Designing a nanobody against a DUF503 domain-containing protein

A lone arginine stands among the acidic, polar and hydrophobic residues of this site on the target, a DUF503 domain-containing protein.

Target sequence: MTTLSARLTFYIPYSVSLKDKRQVCRSLVEKTRNRFNVSIAEVDTQDAHKTLTLGIAVVSGDTAHAQRSLNQIIRFMEEHAEAELIDIEEGA

Starting nanobody: DVQLVESGGGVVQPGGSLRLSCVASGYTVSNLFMGWYRQAPGKEREKVAHISGPDLIFYADSAKGRFTISRDESKNTVYLQMNSLRPEDTAAYYCRANRRTSIIAYWGQGTLVTVSS

The predicted pose of the binder on its target:
């Protein structure tokens, strides 16, 4: 059994307020949860209105499967975010 | 897949400058998330700067105002221009890259920077 996590940083060029960011965050989190069994939350940059930092985590039978699952989720999030994905880091 | 080769490290006096280079192969730098990290002896590796697009640049607080990250697509290279160097900047500097939408990171072998009076 393996738990694997990732830290994803998104840039929202049109955002001018924390309200704008929260709407982007809520929409992306809801879409992602509807498609995948994933733990997801905002984990950093809470005070930055143009930057959204999300943590995601999965549990899988082995590390290779966990990596493939995270990559699928990352591709989905990149495709469906009203934001630009700018960084991916392995979580703690 | 992706290979990264750092160069440009050396010994400099405080207040000096160095330019680090990270040459990528196997993938175009415009399609990579790329950054510079450093590790001083006995310390954890830390992010220094990151670039994912022309205006999508991040600096750690310790680097702001002194370091500049840039990329040259014609040479498939990412640079770190380091100015006003201090003894606490002494570290091994590593280039890191991810392909877009992949958790898998690629690292260079590192280049040593020593700042001593």
């Amino acid at each position: 059994m393996t738990t694997l996590s990732a830290r994803l940083t998104f840039y929202i060029p049109y955002s001018v307020s924390l309200k704008d960011k929260r709407q982007v965050c809520r929409s992306l989190v809801e879409k992602t949860r509807n498609r995948f069994n994933v733990s997801i939350a905002e984990v950093d940059t809470q005070d930055a209105h143009k930057t959204l930092t999300l943590g995601i985590a999965v549990v899988s039978g082995d590390t290779a499967h966990a990596q493939r699952s995270l990559n699928q989720i990352i591709r989905f999030m990149e495709e469906h975010a009203e934001a630009e994905l700018i960084d991916i880091e392995e979580g703690a | 897949d992706v290979q990264l080769v750092e160069s440009g490290g050396g010994v400099v006096q405080p207040g000096g400058s160095l330019r680090l280079s990270c040459v990528a192969s196997g993938y175009t730098v415009s399609n990579l998330f790329m950054g510079w990290y450093r590790q001083a002896p006995g310390k954890e590796r830390e992010k220094v700067a990151h670039i994912s697009g022309p205006d999508l640049i991040f600096y750690a607080d310790s680097a702001k105002g002194r370091f500049t990250i840039s990329r040259d697509e014609s040479k498939n290279t990412v640079y770190l221009q380091m100015n006003s160097l201090r003894p606490e900047d002494t570290a091994a500097y590593y280039c890191r890259a991810n392909r877009r939408t992949s958790i898998i990171a690629y690292w260079g072998q590192g280049t040593l920077v020593t700042v001593s009076s």

All structures and binding effects here come from computation, not measurement. Numbering runs sequentially along each chain, not by an antibody scheme. Each round alters the running best; substituted residues are always the binder's, and the residues they touch are the target's.

In the binder's CDR1 loop, Phe33 lies against the target strand from Leu85 to Ile88, while Ser102 in CDR3 grazes Asn71 and Ile88. Would Phe33 to Met with Ser102 to Asp be expected to raise or lower binding? Raise it, most likely, and both are kept. Met33 covers the same residues and Asp102 hydrogen-bonds to Asn71, so either flexible packing or the new bond may help.

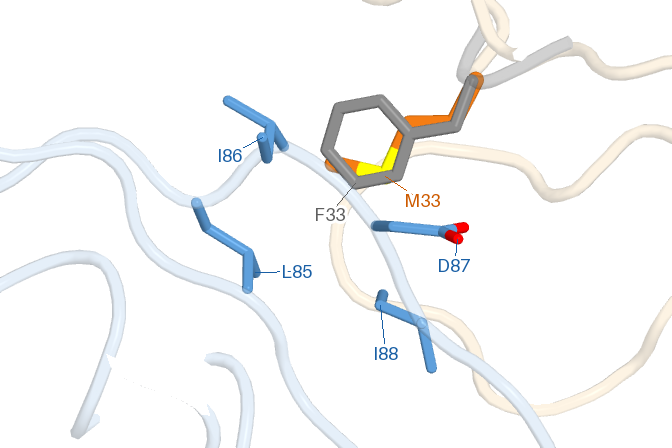
Phe33 to Met beside target Leu85 to Ile88, with the old side chain gray, the new orange and the target's residues blue. Dashes in these pictures mark polar contacts in a single prediction; some don't hold up in repeat predictions, and the text doesn't count them.

In CDR3, Arg96 pairs with Asp87 and bonds to the Ile88 backbone, Thr101 touches Ile74, Arg75 and Glu78, and Asp102 bonds to Asn71. Do Arg96 to Lys, Thr101 to Gly and Asp102 to Tyr leave binding unchanged? No, predicted binding goes up, and all three carry forward. Lys96 keeps the old contacts, while Tyr102 and the Gly101 backbone hydrogen-bond to Arg75, perhaps seating the loop better on the target helix.

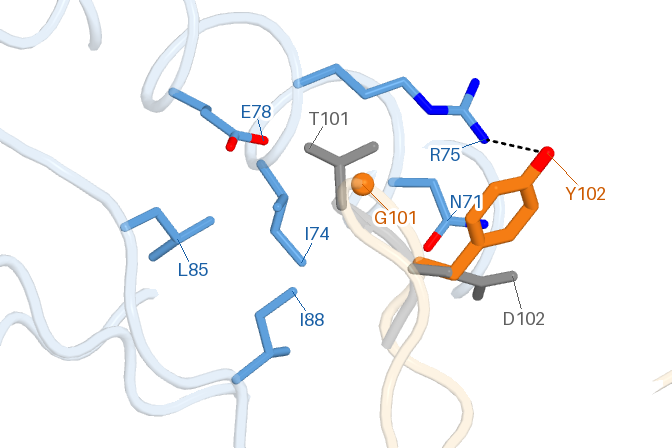
Thr101 to Gly and Asp102 to Tyr near target Asn71, Arg75 and Glu78.

Arg100 in CDR3 forms a salt bridge with Glu78 and bonds to the Leu85 backbone, next to Gly101 on Arg75. Would you expect Arg100 to Gln with Gly101 to Arg to loosen the binder's hold? Yes, the modelled hold loosens greatly, and both are dropped. Gln100 retains only a hydrogen bond to Glu78. Arg101 pairs with Glu78 and Glu79 but sits near Arg75, which may repel it.

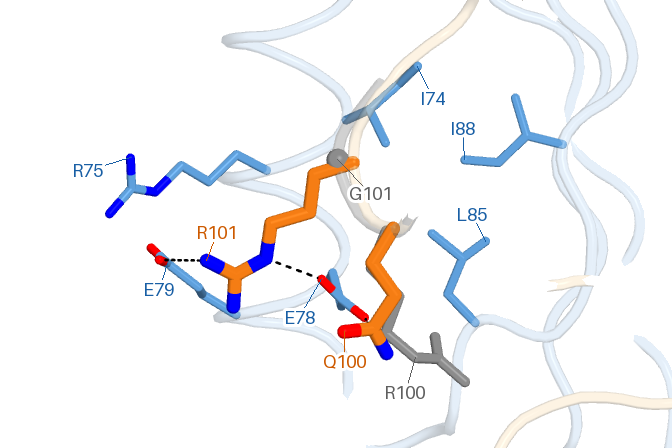
Arg100 to Gln and Gly101 to Arg near target Arg75, Glu78 and Glu79.

Leu56 in CDR2 rests on Tyr11 and Ile86, and Ile104 in CDR3 on Gln67. Does Leu56 to Glu with Ile104 to Val improve recognition? No, predicted recognition worsens, so the running best stands. Glu56 loses Tyr11 and approaches the like-charged Glu84, while the shorter Val104 hardly reaches Gln67; either could be costly.

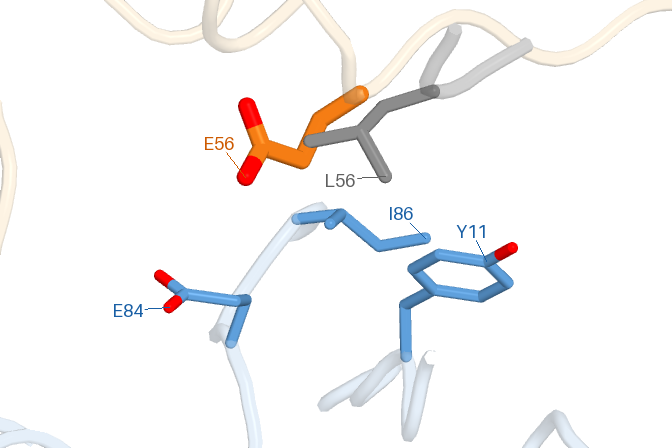
Leu56 to Glu near target Tyr11, Glu84 and Ile86.

Ser52 in CDR2 touches Ile86 and bonds to its backbone, while Arg99 in CDR3 skims Ile88. Would Ser52 to Arg with Arg99 to Gln compromise the hold? Yes, the predicted loss is large, and neither stays. Arg52 pairs with Glu78 and Glu84, but binder His50 and Arg100 lose their bonds to the strand backbone, suggesting that bulk disturbs the fit. Gln99 makes no lasting contact.

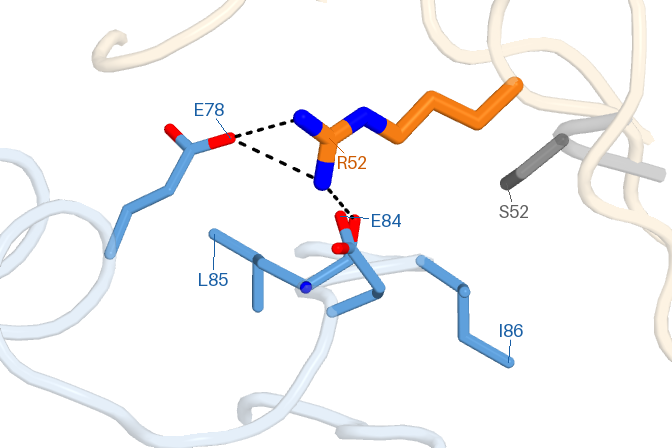
Ser52 to Arg near target Glu78, Glu84, Leu85 and Ile86.

In CDR3, Asn98 brushes Ile88, while Ile103 meets Ala6, Gln67, Ile74 and Glu90 and bonds through its backbone to Asn71. Would Asn98 to Lys with Ile103 to Val be expected to raise or lower binding? Lower it sharply, most likely, so both are discarded. The complex cannot be modelled reliably, leaving no contacts to explain why.

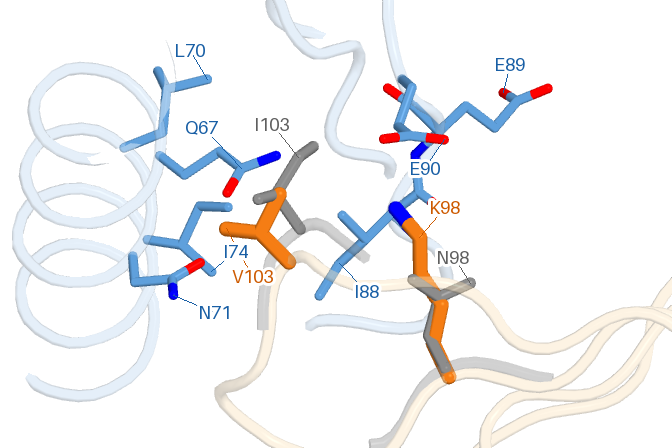
Asn98 to Lys and Ile103 to Val, laid onto the earlier pose near target Asn71, Ile74 and Ile88.

Leu56 touches Tyr11 and Ile86, and Tyr102 leans on and bonds to Arg75. Does Leu56 to Ala with Tyr102 to Thr leave binding unchanged? No, computed binding goes down, and neither is kept. Ala56 touches only Glu84 and Thr102 lets go of Arg75, so lost packing probably outweighs gains elsewhere.

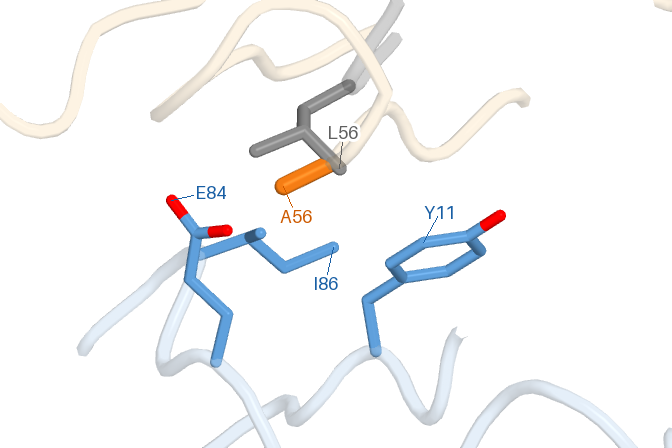
Leu56 to Ala near target Tyr11, Glu84 and Ile86.

His50 in CDR2 bonds to the Ile86 backbone and touches Asp87, while Ile103 sits among Ala6, Gln67, Ile74 and Glu90. Would you expect His50 to Leu with Ile103 to Val to loosen the hold? No, it is predicted to tighten, and both join the running best. Leu50 lies against Ile86 and Asp87, and Val103 trades Ala6 and Gln67 for Leu70, possibly a better hydrophobic fit. Valine's acceptance here casts suspicion on Lys98 in the earlier pairing.

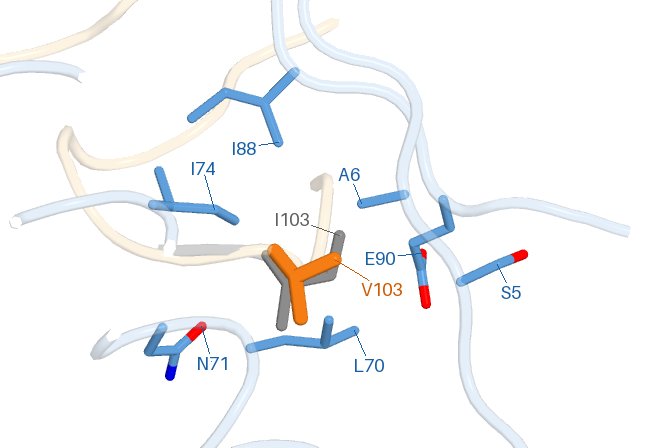
Ile103 to Val near target Leu70, Ile74 and Glu90.

Met33 and Ser52 sit on the strand around Ile86, Arg100 holds Glu78 and Leu85, and Tyr102 holds Arg75. Do Met33 to Tyr, Ser52 to Val, Arg100 to Gly and Tyr102 to Glu improve recognition? No, modelled recognition is far worse, and all are dropped. Tyr33 bonds to Glu78 and Glu102 pairs with Arg75, but positions 52 and 100 both lose their bonds to the Leu85 backbone, which may matter more.

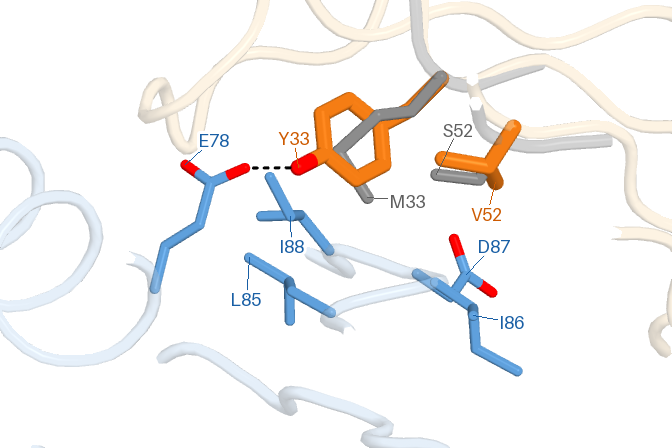
Met33 to Tyr and Ser52 to Val near target Glu78, Leu85 and Ile86.

Met33 spans Leu85 to Ile88, Leu56 touches Tyr11, Glu84 and Ile86, and Arg100 links Glu78 with Leu85. Would Met33 to Phe, Leu56 to Asn and Arg100 to Lys compromise the hold? Yes, severely in the prediction, so the running best remains. No trustworthy arrangement emerges to show which substitution is responsible.

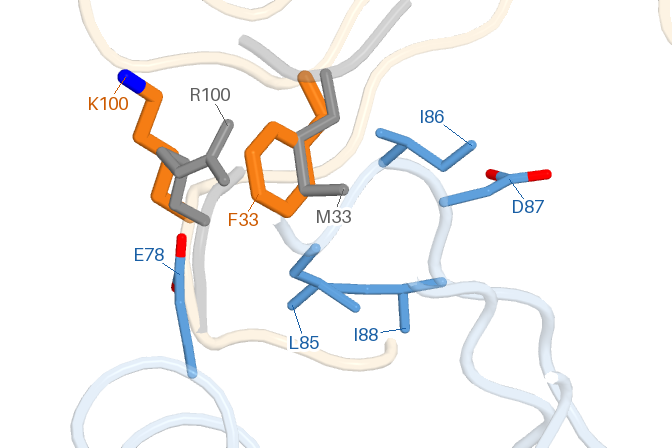
Met33 to Phe and Arg100 to Lys near target Glu78 and Leu85 to Ile88.

Leu56 and its CDR2 neighbour Phe58 both touch Ile86, while Gly101 bonds to Arg75. Would Leu56 to Met, Phe58 to Leu and Gly101 to His be expected to raise or lower binding? Lower it, most likely, and none is retained. Leu58 keeps Ile86, but Met56 loses it. His101 bonds to Glu78, yet binder Tyr102 loses its bond to Arg75, perhaps through crowding.

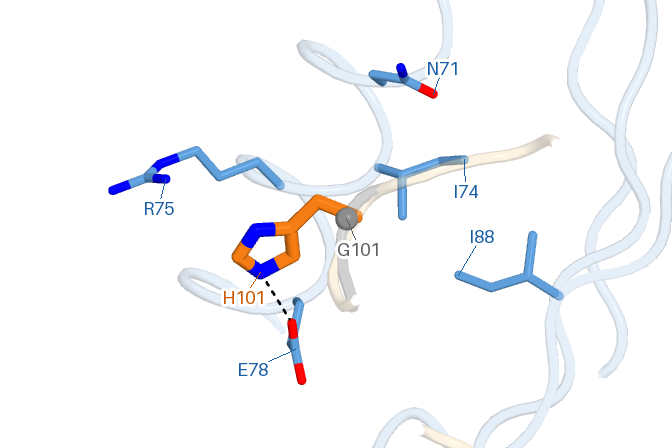
Gly101 to His near target Arg75 and Glu78.

Ser52 bonds to Leu85, Arg99 grazes Ile88, Gly101 bonds to Arg75, and Val103 nestles against Leu70 and Ile74. Do Ser52 to Ile, Arg99 to Leu, Gly101 to Asp and Val103 to Met leave binding unchanged? No, predicted binding falls steeply, and all are discarded. The binder's placement is too uncertain to reveal a cause.

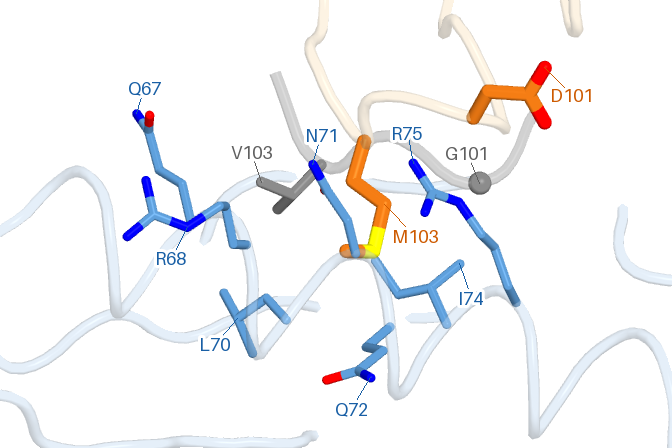
Gly101 to Asp and Val103 to Met, laid onto the earlier pose near target Leu70, Ile74 and Arg75.

Leu50 touches Ile86 and Asp87, while Arg100 engages Glu78 and Leu85. Would you expect Leu50 to His with Arg100 to Ser to loosen the hold? No, the computed hold is about the same, and the running best is not replaced. His50 regains the Ile86 backbone bond and Ser100 hydrogen-bonds to Glu78, which may offset losing the arginine.

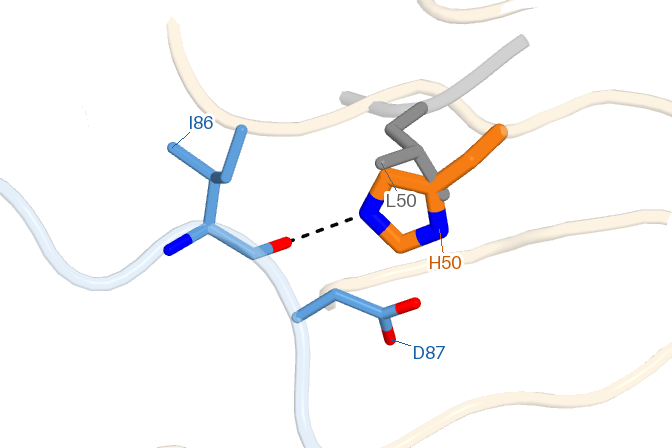
Leu50 to His near target Ile86 and Asp87.

Met33 covers the strand, Arg100 pairs with Glu78, and Gly101 and Tyr102 share Arg75. Do Met33 to Pro, Arg100 to Lys, Gly101 to Met and Tyr102 to Lys improve recognition? No, predicted recognition worsens greatly, and none carries forward. Without a dependable structure, repulsion between Lys102 and target Arg75 is only a guess.

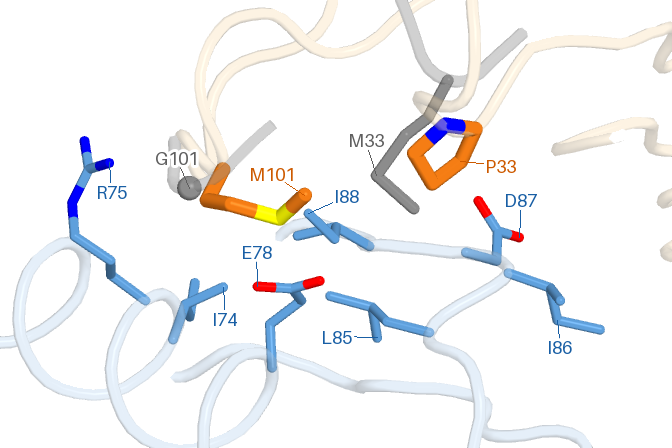
Met33 to Pro and Gly101 to Met near target Arg75, Glu78 and Ile86.

Leu50 touches Ile86 and Asp87, Gly53 in CDR2 has no stable partner, Leu56 meets Tyr11, Glu84 and Ile86, and Ala105 in CDR3 skims Glu90. Would Leu50 to His, Gly53 to Lys, Leu56 to Arg and Ala105 to Gly compromise the hold? Unlikely; it is predicted to tighten, and all four are kept. Lys53 and Arg56 both form salt bridges with Glu84, and Arg56 preserves leucine's packing. His50 bonds to the Ile86 backbone, while Gly105 has no regular contact. Charge pairing plausibly helps, though no substitution is tested alone.

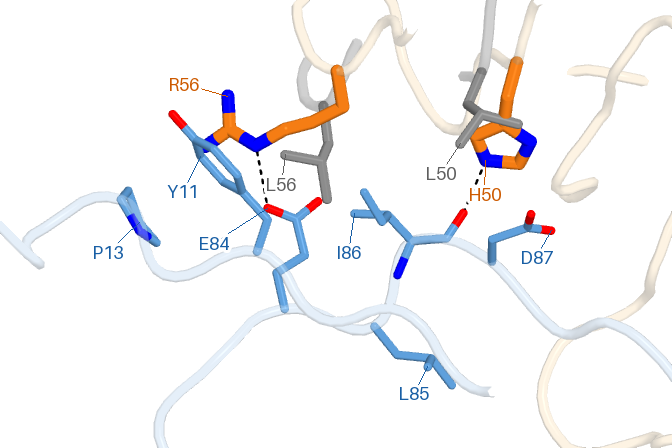
Leu50 to His and Leu56 to Arg near target Tyr11, Glu84, Ile86 and Asp87.

Arg56 pairs with Glu84 while lying on Tyr11 and Ile86, and Ile104 touches Gln67 and Glu90. Would Arg56 to Lys with Ile104 to Arg be expected to raise or lower binding? Lower it greatly, most likely, and both are dropped. Lys56 merely touches Glu84 and Arg104 scarcely reaches Glu90, suggesting that positive charge is not enough without a good fit.

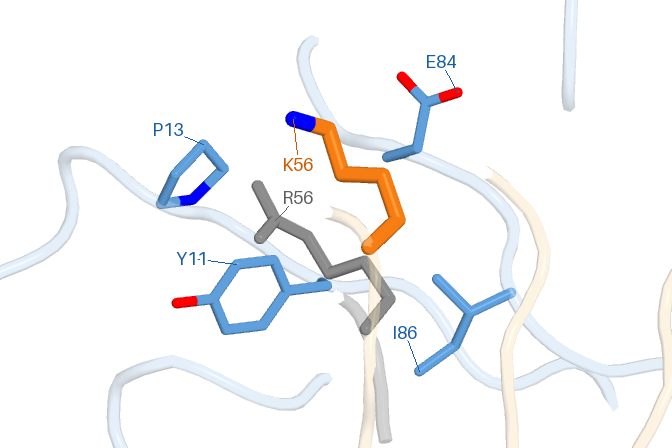
Arg56 to Lys near target Tyr11, Glu84 and Ile86.

The overall best, from round fifteen, is predicted to bind far better than the start. It differs by Met33, Lys53, Arg56, Lys96, Gly101, Tyr102, Val103 and Gly105.

Final sequence: DVQLVESGGGVVQPGGSLRLSCVASGYTVSNLMMGWYRQAPGKEREKVAHISKPDRIFYADSAKGRFTISRDESKNTVYLQMNSLRPEDTAAYYCKANRRGYVIGYWGQGTLVTVSS

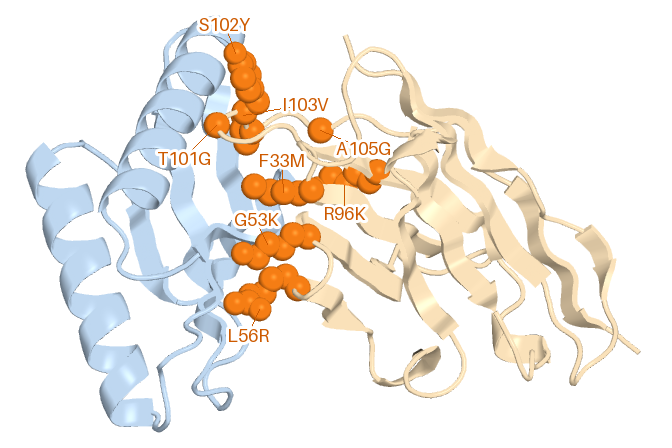
The final complex, with the target pale blue, the binder pale orange and side chains that differ from the start as orange spheres.

Along the target strand, the predictions favor flexible hydrophobic packing from binder Met33, a small Ser52, and hydrogen bonds to the backbone from His50, Lys96 and Arg100, although positions 50 and 100 allow alternatives. They favor basic binder residues facing target acids: Lys47 at Asp87 and Glu89, and Lys53 and Arg56 at Glu84, with position 56 also covering Tyr11 and Ile86. On the target helix, they favor Gly101 and Tyr102 near Arg75, and branched hydrophobic side chains at 103 and 104. They disfavor bulk at 52 or 101, lysine at 98, and short or acidic residues at 56, though each preference is inferred from substitutions made in groups.